# Reshaping a minibinder for a HEAT repeat protein

A tryptophan, with its broad aromatic ring, stood out on one helix of our target, a HEAT repeat domain-containing protein from Terriglobia. The same site included a cluster of aspartates and a tyrosine near the start of the chain.

The target sequence: MRYQAVVERSRAEVESLLQSSDEQQISNALLSAAYYDPDWKWVQEKCLAFSYHRASAVRWNAATCFGHLARIHRQLDLEIVLQRLEELRADPLVKSSVEDALDDIRFYMKFQ

The starting minibinder, 86 residues long: GAKLSLSLLPFLRQLLEAFEDDPDSSAHRKVAEVVREAVREVEEDPSLANIPPESRLDMIVSRLERKGVDPEEVYEIIEEAAERHQ

Folding the sequences together gives this model.
């Protein structure tokens, strides 16, 4: 049985919301993509791009979604994602989501 | 809409505090203790002040899932607390 805390959105809806000036809409779109879009590479590319966003809440959610790639899709480009997470880790405003994403990667990707 | 999403986390905390005051749910007490701690960790972190409520809830649920708590159980606990507060 599938649990649905995060709203399911189509690719087109996500792309539209990612163009919003509302950081809450952008953040929610990233979550929807990570939970429901089957193309993990596309989701990863969006999370990487938005990890550079000027709003800390957007960067925070982009980091969270790297963890969701590990938890939900069991797929991500490990070297690329770990490098970006380490860069983000220096920012105290997003450190909490970075640490959670690292825990998810270790736990769900069977990291050694 | 957007105001409804902004009130989710304060609402969740209030519900879990009400559930904490009900000692007769022994099976749920163990899970409720784990849920309560996860909520507290998120609420007490000042770096999360600007994080949207849906994102805070997602963090709580994701941490609980990694600890072995089924997300559906978390929402059932929340719903039960709301009913008692009714």
């Amino acid at each position: 049985m599938r649990y649905q805390a995060v709203v399911e959105r189509s690719r087109a809806e996500v792309e539209s919301l990612l163009q919003s000036s509302d950081e809450q809409q952008i953040s929610n779109a990233l979550l929807s993509a990570a939970y429901y879009d089957p193309d993990w590479k596309w989701v990863q590319e969006k999370c990487l791009a938005f990890s550079y966003h000027r709003a800390s809440a957007v960067r925070w959610n982009a980091a969270t979604c790297f963890g969701h790639l590990a938890r939900i899709h069991r797929q991500l480009d490990l070297e690329i994602v770990l490098q970006r997470l380490e860069e983000l880790r220096a920012d105290p405003l997003v450190k909490s989501s970075v640490e959670d994403a690292l825990d998810d990667i270790r736990f769900y990707m069977k990291f050694q | 809409g957007a105001k409804l999403s902004l009130s989710l986390l304060p609402f969740l905390r209030q519900l879990l505090e009400a559930f904490e005051d009900d000692p007769d749910s022994s099976a749920h007490r163990k899970v409720a203790e784990v849920v309560r701690e996860a909520v507290r960790e998120v609420e007490e972190d000042p770096s999360l002040a600007n994080i949207p409520p849906e994102s805070r809830l997602d963090m709580i649920v994701s941490r609980l899932e990694r600890k072995g708590v089924d997300p559906e159980e978390v929402y059932e606990i929340i719903e039960e607390a709301a009913e008692r507060h009714q």

In the starting model, binder residues L48, I51 and M59 gathered around that tryptophan, W60. From helix 3, the binder's R63 and R66 reached the target's D100, D103 and D104, while helix 4 rested against the target's Y3.

All structures and effects on binding were computed, not measured, with each verdict reflecting how a structure predictor judged the interface. At each step, a script made swaps in the best design so far, which we will call the incumbent.

## Step 1: M59->V + K67->L

With M59->V + K67->L, predicted binding was reduced. On binder helix 3, M59 had lain against the target's W60 and S96, whereas the shorter valine reached only W60. Position 67 made no lasting target contact in either form. Lost reach was a plausible cause, though the swaps were not tested separately.

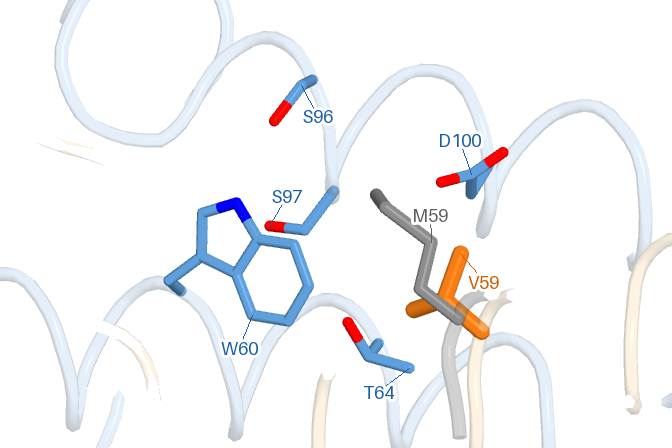
M59->V, with the old side chain in gray, the new one in orange, and target residues including W60 and S96 in blue. Throughout, dashed lines are the polar contacts of just the one model drawn; the text follows the consensus of the predictions, so the two can differ.

## Step 2: R56->F + P71->E

The pair R56->F + P71->E improved predicted binding. On binder helix 4, P71 had rested on the target's Y3, and the glutamate only grazed A5 and Y35. Position 56, on helix 3, had no steady partner before or after, while binder R66 gained contact with the target's Y108. These contacts did not readily explain the gain. Both swaps were carried forward in the new incumbent.

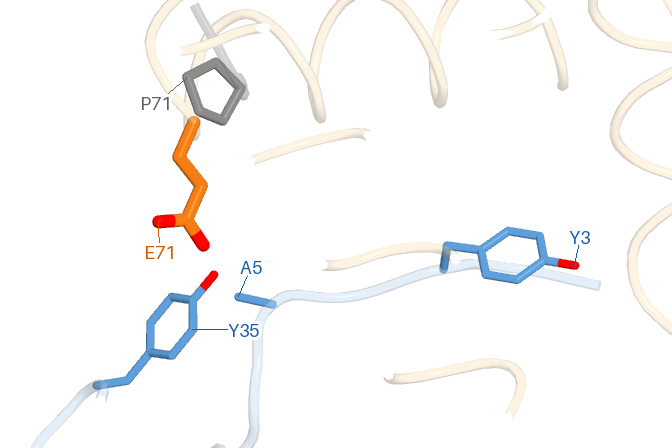
P71->E beside the target's Y3, A5 and Y35.

## Step 3: S55->Q + A82->I

Predicted binding was reduced by S55->Q + A82->I. The small serine on binder helix 3 had touched the target's W60 and hydrogen-bonded to N61, but glutamine merely brushed that neighborhood. On helix 4, I82 gained a contact with target Y3 that alanine had lacked, perhaps too little to offset the loss.

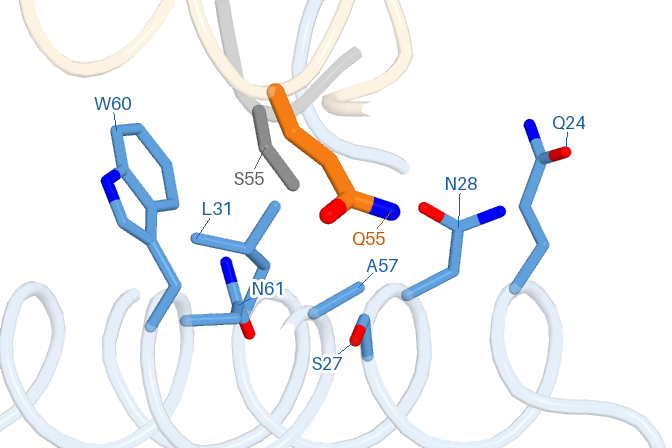
S55->Q among target residues including N28, W60 and N61.

## Step 4: S55->Q + E65->D

Combining S55->Q + E65->D also reduced predicted binding. This time the glutamine leaned on the target's N61, without serine's hydrogen bond. Farther along helix 3, D65 stayed against target R71 but exchanged the salt bridge for a hydrogen bond to Y108. Either lost polar interaction could have mattered.

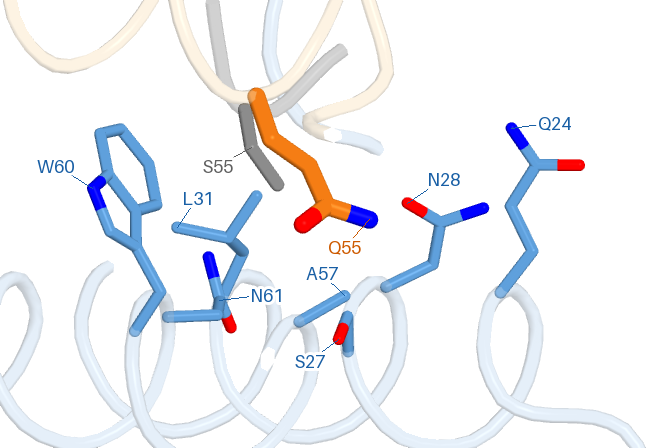
S55->Q with the target's N61, W60 and neighboring residues.

## Step 5: A49->N + E54->S + Y75->M

After A49->N + E54->S + Y75->M, predicted binding was reduced. E54, on binder helix 3, had hydrogen-bonded to the target's Q24 and touched N28; serine scarcely reached either. Y75, on helix 4, had lain against target Q4 and A5 and hydrogen-bonded to the Q4 backbone. Methionine, lacking both ring and hydroxyl, only skimmed Y3. Binder loop position 49 remained out of contact, making the other swaps the likelier causes.

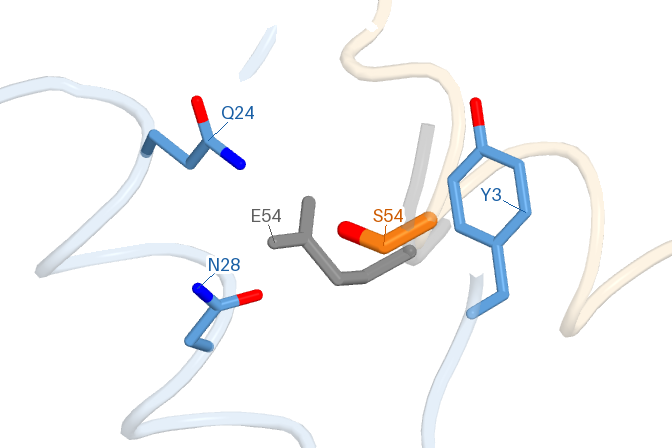
E54->S near the target's Y3, Q24 and N28.

## Step 6: F11->W + R63->E + R66->A

The swaps F11->W + R63->E + R66->A greatly reduced predicted binding. Binder R63 had formed a salt bridge with the target's D100, and R66 had paired with D100, D103 and D104 while lying against F107 and Y108. F11, on helix 1, had no steady target contact. The variant could not be placed reliably, so its contacts were unknown, but removing positive charges and adding a negative one beside an acidic patch was probably costly.

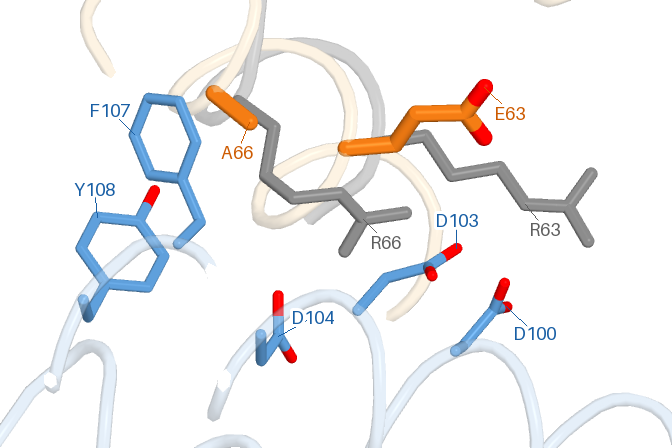
R66->A + R63->E, laid onto the incumbent's pose, with the target's D100, D103, D104, F107 and Y108.

## Step 7: I51->K + E79->M

Predicted binding was sharply reduced with I51->K + E79->M. In the binder loop, lysine kept isoleucine's contact with the target's W60 and added A57. On helix 4, E79 had formed a salt bridge with target R2, whereas methionine settled on Y3. The lost charge pair may have hurt, as may placing a charge where a hydrophobic side chain had sat.

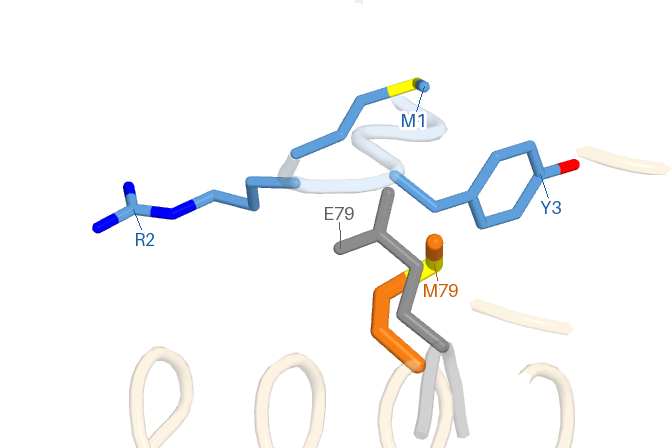
E79->M beside the target's M1, R2 and Y3.

## Step 8: S55->Q + D58->P

The combination S55->Q + D58->P left predicted binding essentially unchanged. On binder helix 3, proline preserved aspartate's packing against the target's L31 and Y35 but gave up hydrogen bonds to Y35 and H68. The binder shifted, and its residue 55 moved from target W60 and N61 to S27 and L31. Those hydrogen bonds seemed dispensable, at least in this pose. The incumbent stayed.

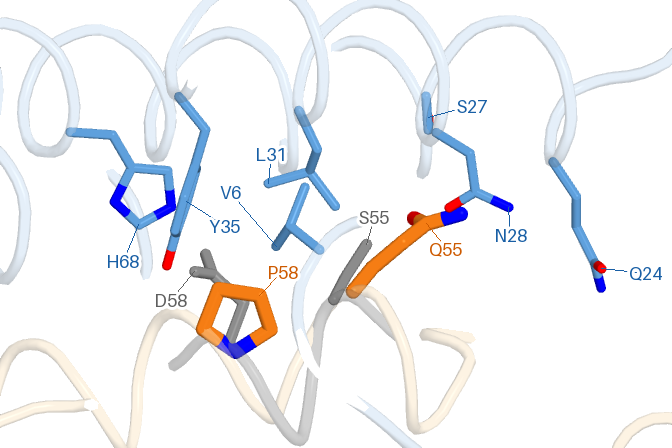
D58->P + S55->Q with target residues including S27, L31, Y35 and H68.

## Step 9: L4->H + L8->A + E54->R

Together, L4->H + L8->A + E54->R reduced predicted binding by a wide margin. Arginine at binder position 54 left glutamate's partners, target Q24 and N28, for Y3, V6 and the Q4 backbone. Binder loop residue 4 lost a faint touch on Q24. Position 8 had no steady target contact either way, although trimming that leucine in helix 1 could have loosened the binder's own fold.

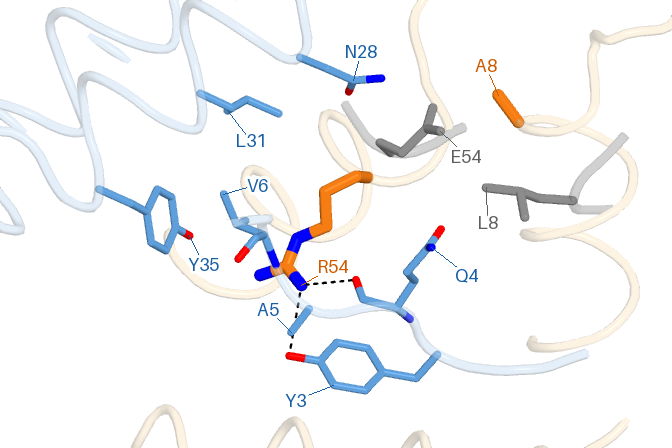
E54->R + L8->A with target residues including Y3, Q4, V6 and N28.

## Step 10: L8->P + E54->S + E65->D

With L8->P + E54->S + E65->D, predicted binding was reduced. Binder S54 again fell almost out of reach of the target's Q24 and N28, and D65 again traded its salt bridge with target R71 for a hydrogen bond to Y108. P8 made no lasting target contact, but proline cannot donate a backbone hydrogen bond and may have disturbed helix 1.

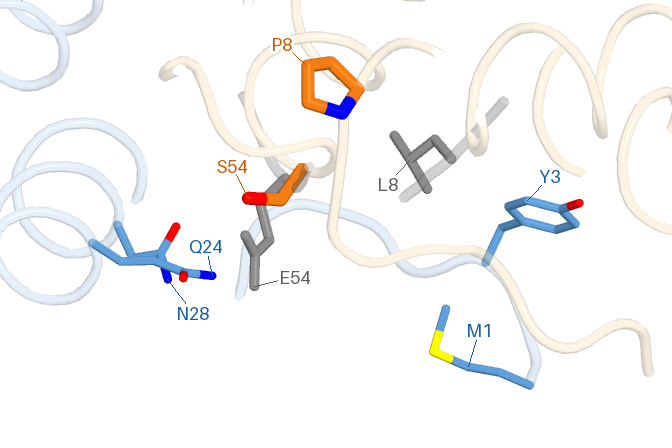
E54->S + L8->P with the target's M1, Y3, Q24 and N28.

## Step 11: L8->W + S55->T + R63->K

Predicted binding was greatly reduced by L8->W + S55->T + R63->K. No dependable pose emerged to show what became of binder S55's hydrogen bond to target N61, or R63's salt bridge to D100. Even conservative swaps alter geometry: threonine adds a branch, and lysine lacks arginine's flat, hydrogen-bonding tip. A bulky tryptophan in helix 1 was another possible cause.

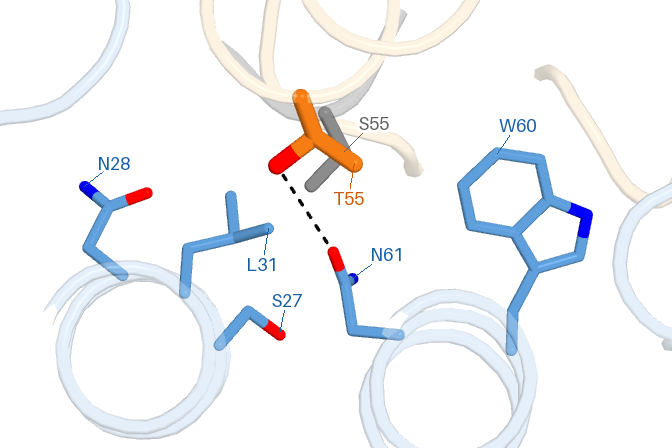
S55->T among the target's S27, N28, L31, W60 and N61.

## Step 12: L48->F + R63->Q + E65->M

The set L48->F + R63->Q + E65->M reduced predicted binding. In the binder loop, L48 had touched the target's W60 and S96, and phenylalanine kept only S96. On helix 3, Q63 hardly reached target D100, while M65 still lay against target R71. Neither neutral side chain could retain its predecessor's salt bridge, so both packing and charge pairing may have suffered.

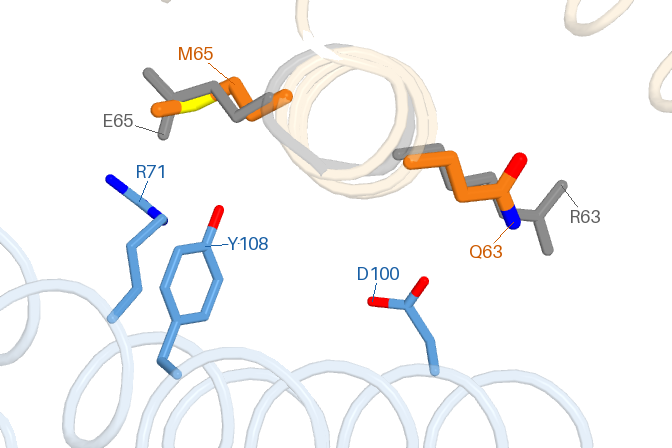
E65->M + R63->Q with the target's R71, D100 and Y108.

## Step 13: P46->L + L48->K + E79->K

Following P46->L + L48->K + E79->K, predicted binding was steeply reduced. In the incumbent's loop, P46 had grazed the target's P92 and L93, and L48 had rested on W60 and S96. The variant's placement was too uncertain to read contacts from. Plausibly, binder K48 was a poor substitute for a hydrophobic residue, and K79 repelled target R2, which glutamate had attracted.

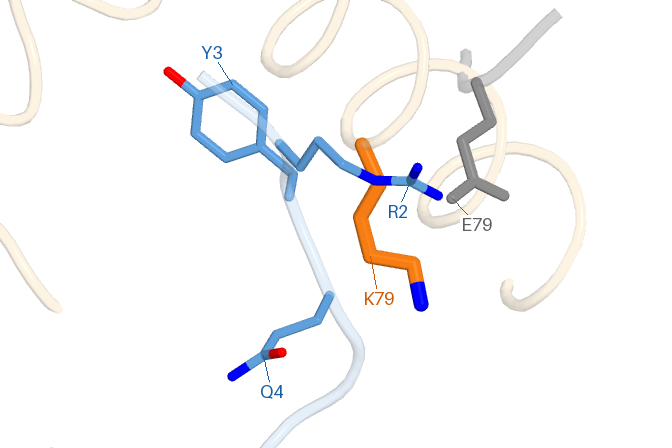
E79->K, laid onto the incumbent's pose, beside the target's R2, Y3 and Q4.

## Step 14: L8->M + R63->L

The pair L8->M + R63->L strongly reduced predicted binding. Again there was no trustworthy pose. Binder L8 had made no steady target contact, whereas leucine at 63 could not replace the salt bridge to target D100. Every swap of R63 so far had accompanied a setback, suggesting that arginine mattered, although it had never been changed alone.

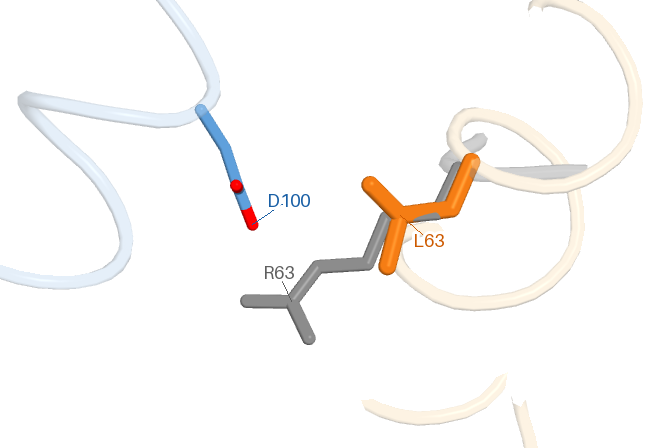
R63->L, laid onto the incumbent's pose, beside the target's D100.

## Step 15: P52->K + D58->P + E65->D

With P52->K + D58->P + E65->D, predicted binding was improved. In the binder loop, K52 kept proline's contact with the target's Q24. P58 sat against target L31 and Y35 without aspartate's hydrogen bonds, and D65 touched target R71 and hydrogen-bonded to Y108, giving up the salt bridge. Binder I51 also gained contact with A57, and S55 a hydrogen bond to Q24.

Proline's nonpolar ring may have suited its surroundings, but P58 had already appeared in an unchanged variant and D65 in poorer ones, so no single swap earned the credit. Binder S47 lost contacts with the target's W60, V94 and S96, as in several setbacks, suggesting they were not essential. All three swaps entered the new incumbent.

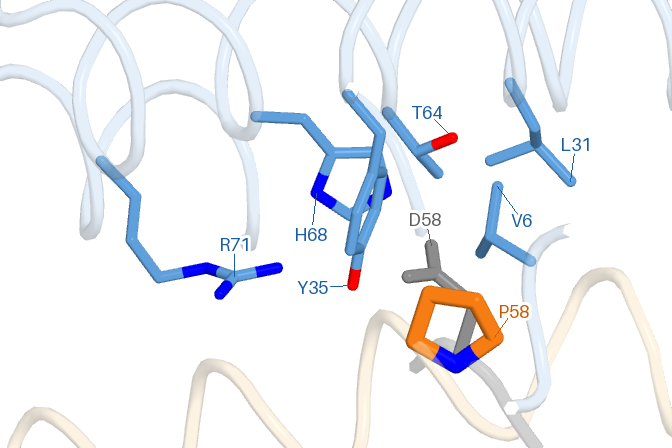
D58->P among target residues including L31, Y35 and H68.

## Step 16: I51->A + E71->I + Y75->M

Predicted binding was greatly reduced after I51->A + E71->I + Y75->M. Alanine in the binder loop lost isoleucine's hold on the target's A57 and W60. In this incumbent, binder E71 had a hydrogen bond to target Y35 and a salt bridge to target R71; isoleucine made neither. Binder Y75 had covered Y3 and A5, while methionine only brushed Y3. The losses probably added up.

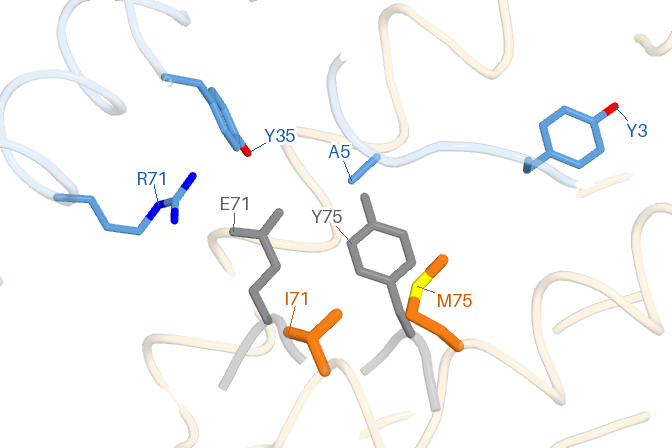
Y75->M + E71->I with the target's Y3, A5, Y35 and R71.

## Step 17: F56->L + E71->D

The swaps F56->L + E71->D reduced predicted binding. Binder F56 had by now settled against the target's W60, which leucine scarcely touched. Aspartate at binder position 71 kept the charge but lost the contacts with target Y35 and R71, perhaps because it was one carbon shorter.

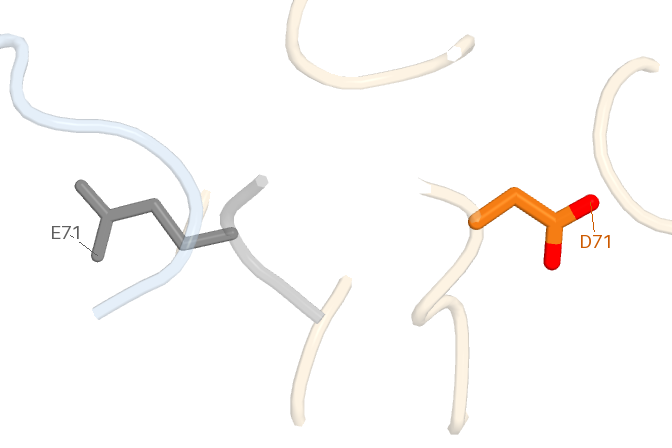
E71->D, with the old binder laid onto the new pose and no target residue close enough to draw.

## The final design: P52->K + R56->F + D58->P + E65->D + P71->E

The best design was the incumbent from step 15, which included the swaps from step 2. Its predicted binding was greatly improved over the start, and its interface was modelled with confidence.

Its sequence: GAKLSLSLLPFLRQLLEAFEDDPDSSAHRKVAEVVREAVREVEEDPSLANIKPESFLPMIVSRLDRKGVDEEEVYEIIEEAAERHQ

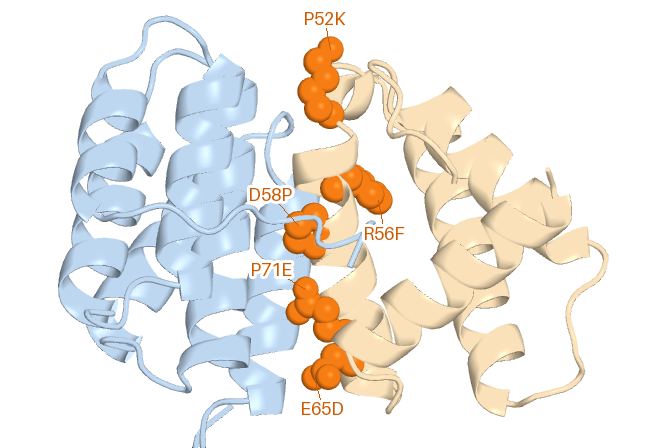
The whole final complex, with the target in pale blue, the binder in pale orange, and side chains that differ from the start as orange spheres.

So what did this target want? Because swaps came in groups, the lessons remained inferences. Around the target's W60, the predictions favored hydrophobic side chains with enough reach: binder L48, I51, F56 and M59. At the acidic patch around target D100 and D104, they favored arginines at binder positions 63 and 66.

Elsewhere on helix 3, they favored E54 and a small S55 facing the target's polar Q24, N28 and N61. Binder P58, against target L31 and Y35, and D65, bonded to target Y108, did best in company with K52. On helix 4, they favored glutamate at 71 reaching target Y35 and R71, with Y75 and E79 beside the target's N-terminal loop.

The predictions went against variants that replaced R63 or R66, put lysine or smaller side chains into the hydrophobic group around target W60, or gave up the binder's E54, E71, Y75 or E79.